# Substitutions in a minibinder against bacterial single-stranded DNA-binding protein

The target was bacterial single-stranded DNA-binding protein.

Target sequence: MRDINSLNKVILIGRLGGNPELRYLPQTERAVARFTLATNESYFNTNTNQNEVRTEWHRIVAWGRLAEFCEKYLTKGKQIYLEGKLRTRTWQDRDGNKRTTTEIETQSIVLLGRKEEMPPPETEATLEGNDLVTNLPSGEELEEETPSEDDDIPF

Starting binder sequence: SEAEKQATLERSRRFWQRLKRILRRYLERAVEEEGVYPRSAEAAMKAFRRLMQREMARLRRILAAQ

Predicted starting complex, target first:
């Protein structure tokens, strides 16, 4: 609650492992949706001397109206661009053991539909505060970019 | 000092611009090779640009408070 000099951002492009599960919390009626997102990475495995693929499964959580967007527009296998942040929650299993789960709390989603597929009427959603913003304004303002921003970043 | 704040801002700007180039290359390949819809790729680039702008604004506020 005191150090605001941190950055916690996650950016993923991947495919859903299953349909989102939407629920409403009983006290607040706040919606929550959960699903998994797969990302694949190819690498050269020196032990097998072959290019191989490693799949990472991410636990995705969306709140509020973004959760409702997820349930309405996302299905198993859909490819999306996602922005969010890492959140770790602690819970207790039925044996009393403490467990931790790391999830990605979603801020923004863009469906990456294929050219041969008709995109849904709403292909993108972002939470601004508690309000969902869909069909985000096309970049009416792109001229502040310089064409030669190629400088190396020292990290 | 003010010079240190400006150096920090410039380093952060360069970091975000490098990420933008990486994402753009990835999305261009996805459009060309995997058939991703070009308007969806453009929307993802716009979402990233807004993220970059928000985080740069946040950093400016943090530094101004020092």
């Amino acid at each position: 609650m005191r150090d605001i000099n941190s950055l916690n951002k996650v950016i993923l492009i991947g495919r859903l492992g299953g349909n989102p599960e939407l629920r409403y919390l009983p006290q607040t009626e706040r919606a929550v949706a959960r699903f998994t997102l797969a990302t694949n990475e190819s690498y050269f495995n020196t032990n097998t001397n072959q290019n191989e693929v490693r799949t990472e499964w991410h636990r995705i959580v969306a709140w509020g109206r973004l959760a409702e967007f997820c349930e309405k527009y996302l299905t198993k296998g859909k490819q999306i661009y996602l922005e969010g942040k890492l959140r770790t929650r602690t819970w207790q299993d039925r044996d009393g053991n403490k467990r931790t789960t790391t999830e990605i709390e979603t801020q923004s989603i863009v469906l990456l539909g294929r050219k041969e597929e008709m995109p849904p009427p709403e292909t993108e959603a972002t939470l601004e505060g508690n309000d969902l913003v869909t069909n985000l304004p096309s970049g009416e303002e792109l001229e502040e970019e310089t064409p030669s921003e190629d400088d190396d970043i020292p990290f | 000092s003010e010079a240190e704040k400006q150096a920090t801002l410039e380093r952060s700007r360069r970091f975000w611009q490098r990420l933008k180039r990486i994402l753009r290359r990835y999305l261009e390949r996805a459009v060309e090779e995997e058939g991703v819809y070009p308007r969806s790729a453009e929307a993802a680039m716009k979402a990233f640009r807004r993220l970059m702008q928000r985080e740069m604004a946040r950093l400016r506020r943090i530094l101004a408070a020092q």

All structures and binding outcomes here were computed, and none was tested by experiment.

## R21Q, A44E and L51Q

Predicted affinity with R21Q, A44E and L51Q declined sharply from that of the starting design, which remained the template (the best design so far). Binder A44 had rested on target Y81, and binder L51 on target K9, I11 and E83. Polar groups may have suited these packed sites poorly, but the variant could not be placed reliably.

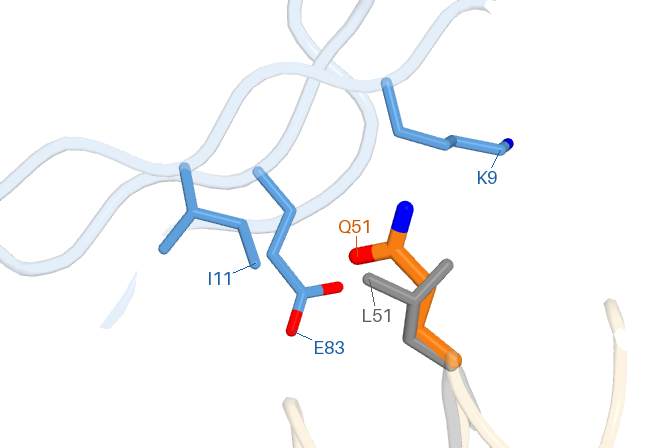
L51Q laid onto the earlier pose, with the old side chain gray, the new one orange and target K9, I11 and E83 blue. These views use one predicted model apiece and draw its polar contacts as dashes; the text goes by what most predictions agree on, which may be fewer bonds.

## Y37D, A43Q and M52Y

When Y37D, A43Q and M52Y were applied, predicted binding went up, and the variant became the template. In the binder's loop, D37 gave up the tyrosine's packing but kept the backbone hydrogen bond to target G113. In helix 2, Q43 hydrogen-bonded to target T123, while Y52 reached target P154 and F155. Binder K20, F48 and R49 also gathered around that terminal phenylalanine. No single substitution could be credited.

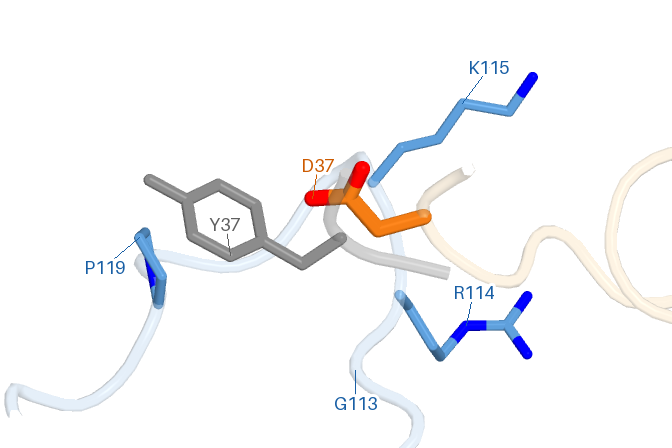
Y37D beside target G113, R114, K115 and P119.

## L27A, Q43D and R49N

Modelled binding, given L27A, Q43D and R49N, dropped steeply, and the template stood. Binder L27 had covered target I13 and L112, while binder Q43 and R49 had met target T123 and F155, respectively. No dependable pose emerged, so lost hydrophobic packing was only a plausible cause.

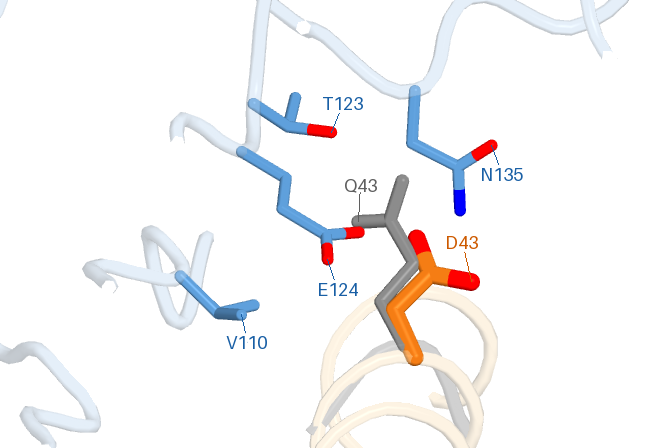
Q43D laid onto the earlier pose, near target V110, T123, E124 and N135.

## K20E

All told, the K20E variant was predicted to bind much as before and was not retained. Reversing this charge in helix 1 ended its contact with target F155, and in the shifted pose binder F48, R49 and Y52 also left that ring. Packing around F155 therefore seemed dispensable in this template.

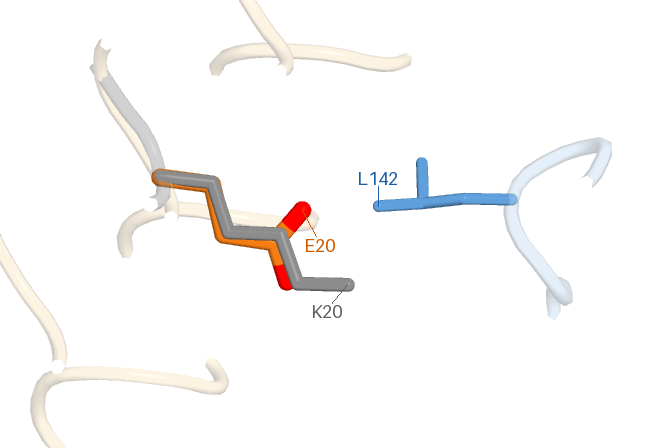
K20E near target L142, with the old binder laid onto the new pose.

## A30L

Predicted affinity with A30L improved on the template, and the substitution was carried forward. The alanine in helix 1 had made no lasting contact, whereas leucine reached target I13. Binder F48 gained a backbone hydrogen bond to target E83, and binder S40 lost one to target G113. The longer nonpolar side chain probably helped by filling out the hydrophobic cluster around target I13.

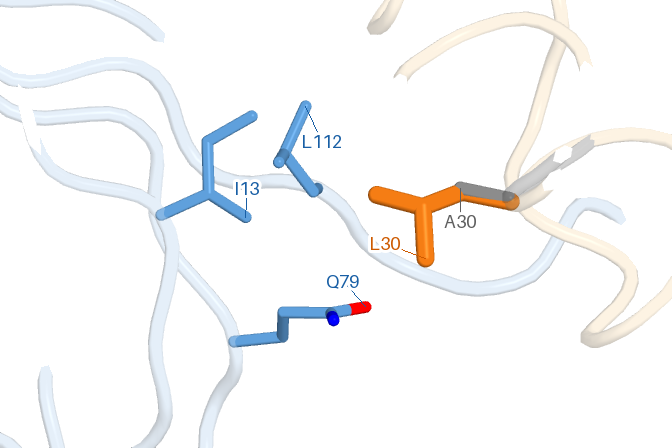
A30L with target I13, Q79 and L112.

## V36T, E55K and R58Q

Once V36T, E55K and R58Q were introduced, computed binding went down, and the variant was set aside. Binder T36 only grazed target L112, where valine had packed. Binder K55 lost the glutamate's salt bridge to target K9, as expected of a like charge, and binder Q58 lost the arginine's hydrogen bonds to the backbone of target I4 and S6. The pose shifted, and any of these losses could have mattered.

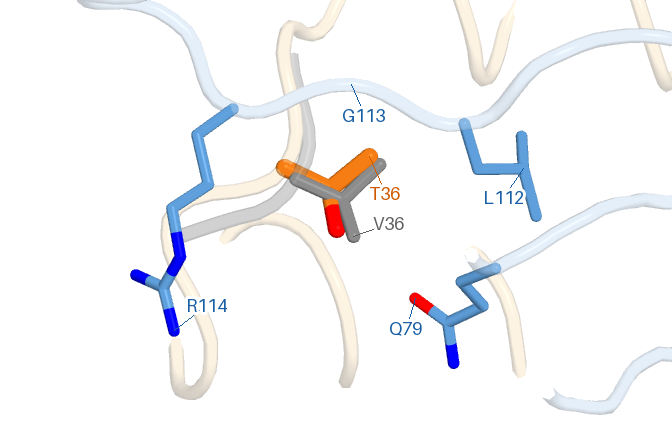
V36T among target Q79, L112, G113 and R114.

## Q43M

Predicted binding, given Q43M, stayed about level, so the template kept glutamine. Methionine traded the hydrogen bond to target T123 for packing against target E124, suggesting that the bond was replaceable.

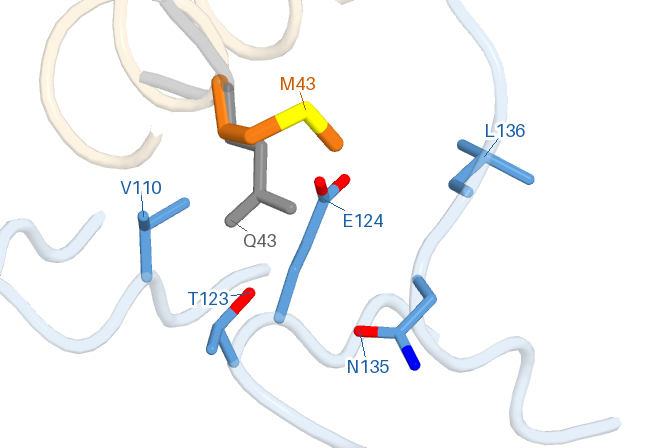
Q43M near target V110, T123, E124, N135 and L136.

## L27A, I62V and Q66I

Overall, the L27A, I62V and Q66I variant was expected to bind more weakly and was dropped. Binder V62 still lay against target N5 and added I4, while binder position 66 lost only a glancing contact. Binder A27, however, reached neither target I13 nor L112, and the pose moved. Shortening that leucine was the likeliest cause, although it was never tested alone.

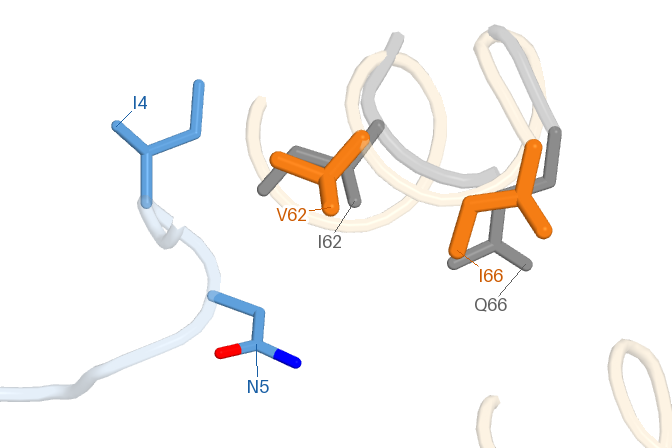
I62V and Q66I with target I4 and N5.

## L30N, E34W and F48V

Computed affinity with L30N, E34W and F48V fell far below that of the template, which was kept. Binder L30 and F48 had leaned on target I13 and I11, respectively, and binder E34 had formed a salt bridge with target R15. No trustworthy pose was found. Removing hydrophobic bulk and a complementary charge together probably left too little to anchor the binder.

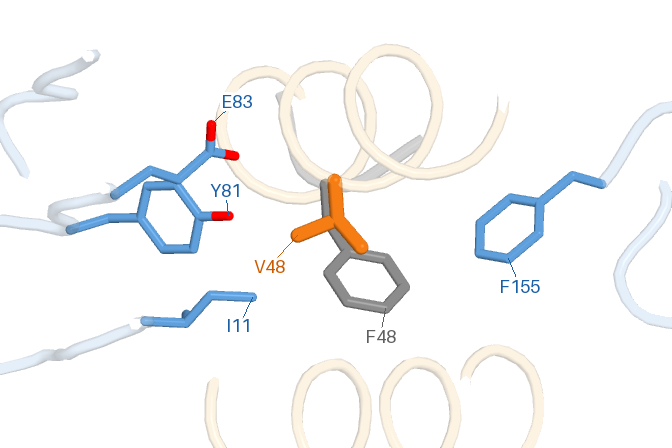
F48V with target I11, Y81, E83 and F155.

## G35E

When G35E was applied, modelled binding went down, and glycine was retained. This loop residue had shared a backbone hydrogen bond with target K115. Glutamate instead paired with target R15, at the expense of binder E34. As the pose shifted, binder L30 left target I13 and binder S40 lost its hydrogen bond to target L111. The new salt bridge apparently just replaced an old one while disturbing the fit.

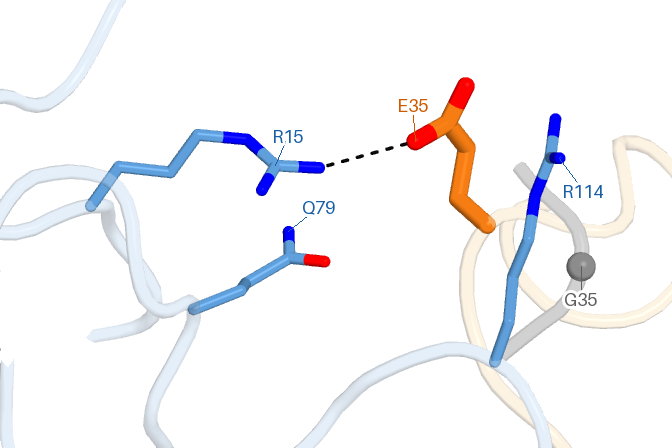
G35E beside target R15, Q79 and R114.

## R13A, E55I and R60Q

Expected binding, given R13A, E55I and R60Q, dropped, leaving the template unchanged. Binder A13 lost the arginine's contact with target I153. Binder I55 kept its packing against target L7 but had no charge to pair with target K9. Binder position 60 made no stable contact in either form, so the other losses seemed more relevant, along with a shift that drew binder L30 off target I13.

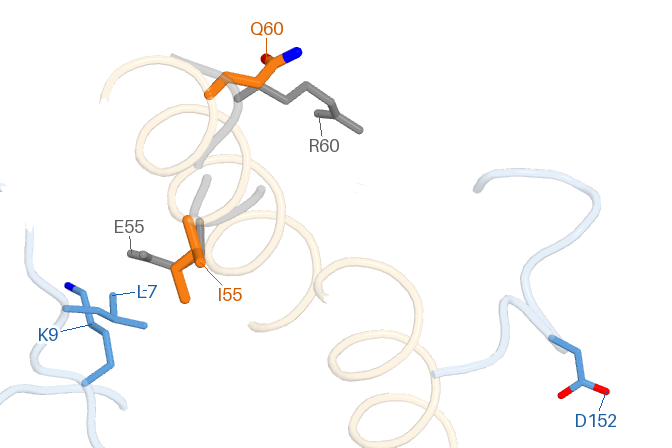
E55I and R60Q with target L7, K9 and D152.

## E34D, L51P and E55D

All told, the E34D, L51P and E55D variant was predicted to bind far more weakly and was discarded. The shorter aspartates lost the salt bridges to target R15 and K9, suggesting that reach mattered as well as charge. Proline lost the leucine's contact with target I11 and, lacking an amide hydrogen, may have distorted helix 2. In the altered pose, binder R58 also released target I4 and S6.

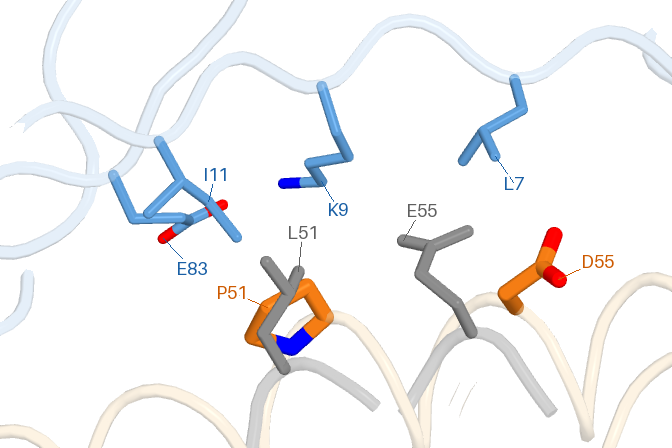
L51P and E55D with target L7, K9, I11 and E83.

## K20G, K46R and R54S

Predicted affinity with K20G, K46R and R54S improved, making this variant the template. Binder R46 lay against target L142, where lysine had found no regular partner. Binder G20 only brushed target F155, and S54 gave up a salt bridge to target E83. In the new pose, however, binder Q17 met target P154, binder M45 packed against target F155, and binder R49 hydrogen-bonded to the F155 backbone. These additions may have outweighed the losses, though the substitutions' shares were unresolved.

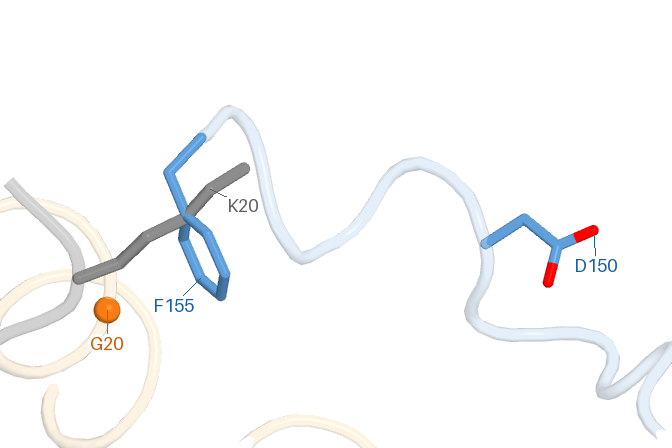
K20G near target D150 and F155.

## A3E, A7R and Q53L

With A3E, A7R and Q53L applied, computed binding stayed essentially flat, and none was kept. Binder positions 3 and 7 remained outside the interface, while position 53 exchanged a faint contact with target P147 for one with I153. New packing of binder R46 and R50 against target S138 and L136 brought no evident benefit.

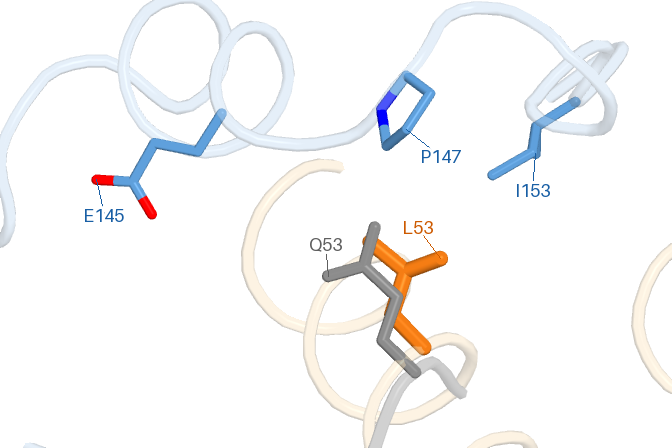
Q53L near target E145, P147 and I153.

## E4A

Modelled binding, given E4A, held about level, and the template stood. Neither side chain engaged the target from this early position in helix 1. Elsewhere, binder Y52 lost contact with target I153 at no apparent cost.

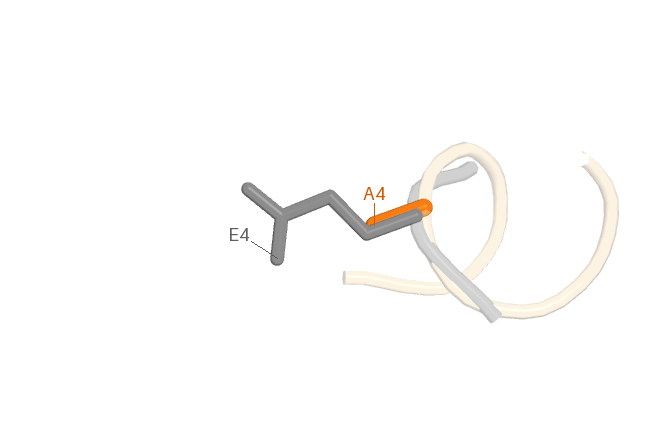
E4A, with the old binder laid onto the new pose and no target residue near enough to draw.

## L30A, S40A and Q43L

On balance, the L30A, S40A and Q43L variant was expected to bind more weakly and was not adopted. Binder A30 fell short of target I13. Binder A40 touched target L112 and M118 but lacked the hydroxyl that had bonded to the target L111 backbone, and binder L43 could not bond to target T123. Because A30L alone had helped, its reversal probably contributed.

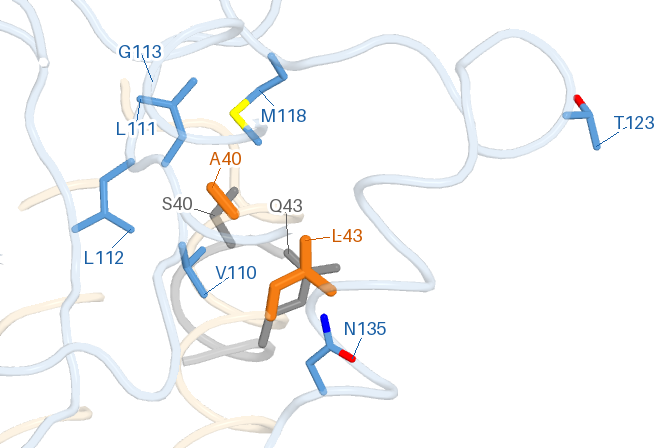
S40A and Q43L amid target V110, L111, L112, M118 and T123.

## G35L, P38Q and R46L

Computed affinity with G35L, P38Q and R46L declined, so the template was kept. Binder L46 preserved the contact with target L142, and binder Q38 lost only a marginal one with target K115. Binder L35 forfeited the backbone hydrogen bond to target K115, and binder L30 left target I13. The resemblance to G35E suggested that the loop relied on glycine's small size or backbone freedom.

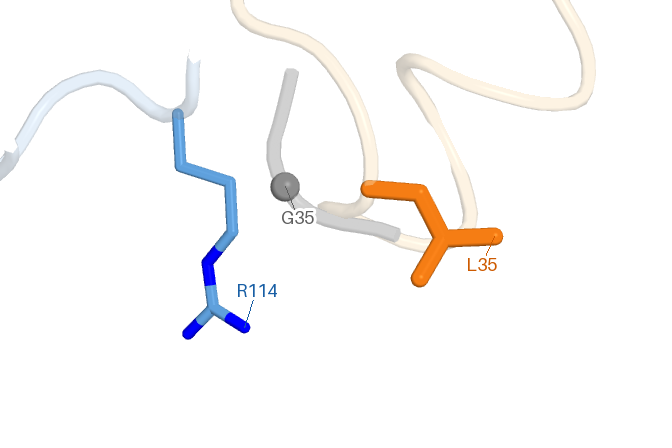
G35L beside target R114.

## E34Q, R46Y and L59Y

After E34Q, R46Y and L59Y were applied, predicted binding stayed roughly flat, and the variant was not carried forward. Binder Q34 exchanged the salt bridge to target R15 for a hydrogen bond to target Q79. Binder Y46 added packing against target L136, and Y59 against target N5. These gains may have offset losses elsewhere, including the hydrogen bond between binder G35 and target K115.

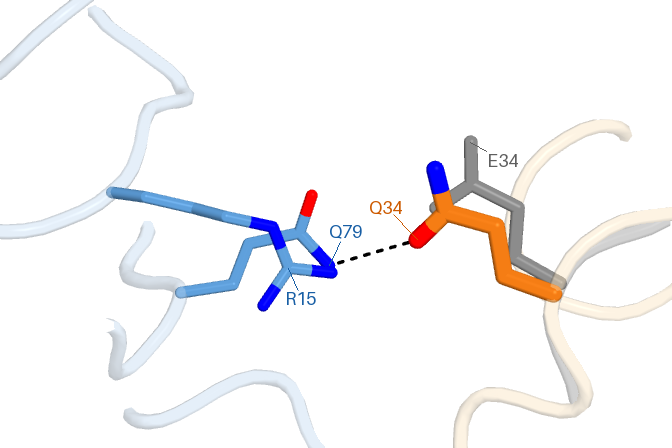
E34Q with target R15 and Q79.

## F15T, R24H and F48R

Modelled binding, given F15T, R24H and F48R, dropped steeply, and the template remained. Binder F15 had only skimmed target L7, and binder position 24 moved from target F155 to I153 and P154. Binder R48 kept target F155 but lost the packing against I11 and the backbone hydrogen bond to E83 as the pose shifted. Placing a charge at this hydrophobic site was the most plausible cause.

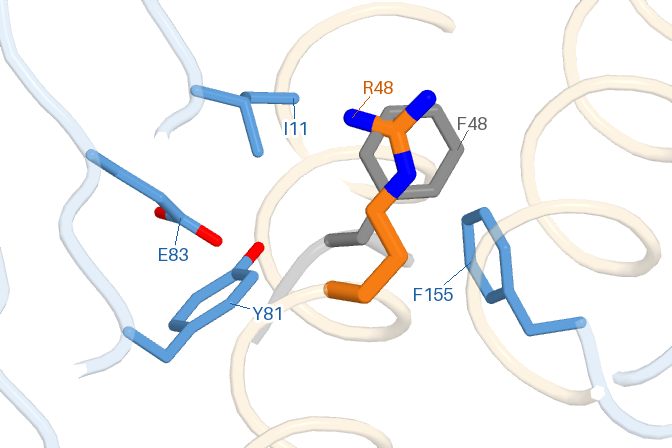
F48R with target I11, Y81, E83 and F155.

## The final design and what the target favored

The best design overall carried K20G, A30L, Y37D, A43Q, K46R, M52Y and R54S. It ranked far above the start, with a confidently predicted interface.

Final binder sequence: SEAEKQATLERSRRFWQRLGRILRRYLERLVEEEGVDPRSAEQAMRAFRRLYQSEMARLRRILAAQ

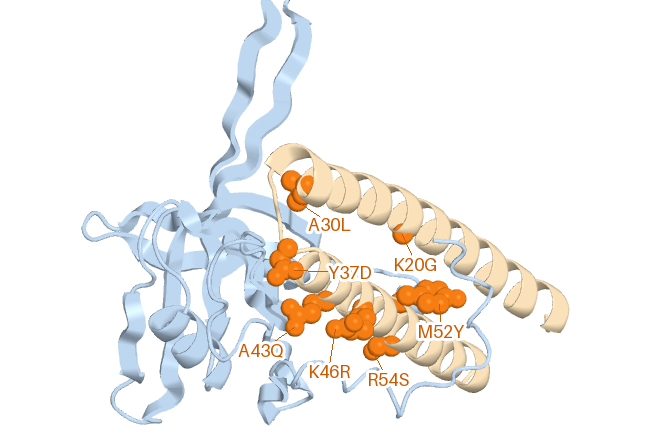
The final complex, with the target pale blue, the binder pale orange and side chains that differ from the start as orange spheres.

The predictions favored a hydrophobic center, with binder Y26, L27 and L30 on target I13, binder F48 and L51 on target I11, and binder L23 and A44 on target Y81. Leucine at position 30 was the only gain traced to a single substitution; the rest was inferred from contacts and combined changes.

Around that center, they favored glycine at binder position 35, backbone pairing of the loop with target G113, a serine at binder position 40 to bond with target L111, and a glutamate at binder position 55 to reach target K9. Contacts with target P154 and F155 accompanied two improvements, although some could be shed without penalty. The binder tolerated glutamine at position 34, methionine at 43, tyrosine at 46 and changes near its N-terminus.

The predictions disfavored variants that shrank the central hydrophobic residues or made them polar, put proline at binder position 51, added a side chain at 35, or shortened, neutralized or reversed the acid at 55.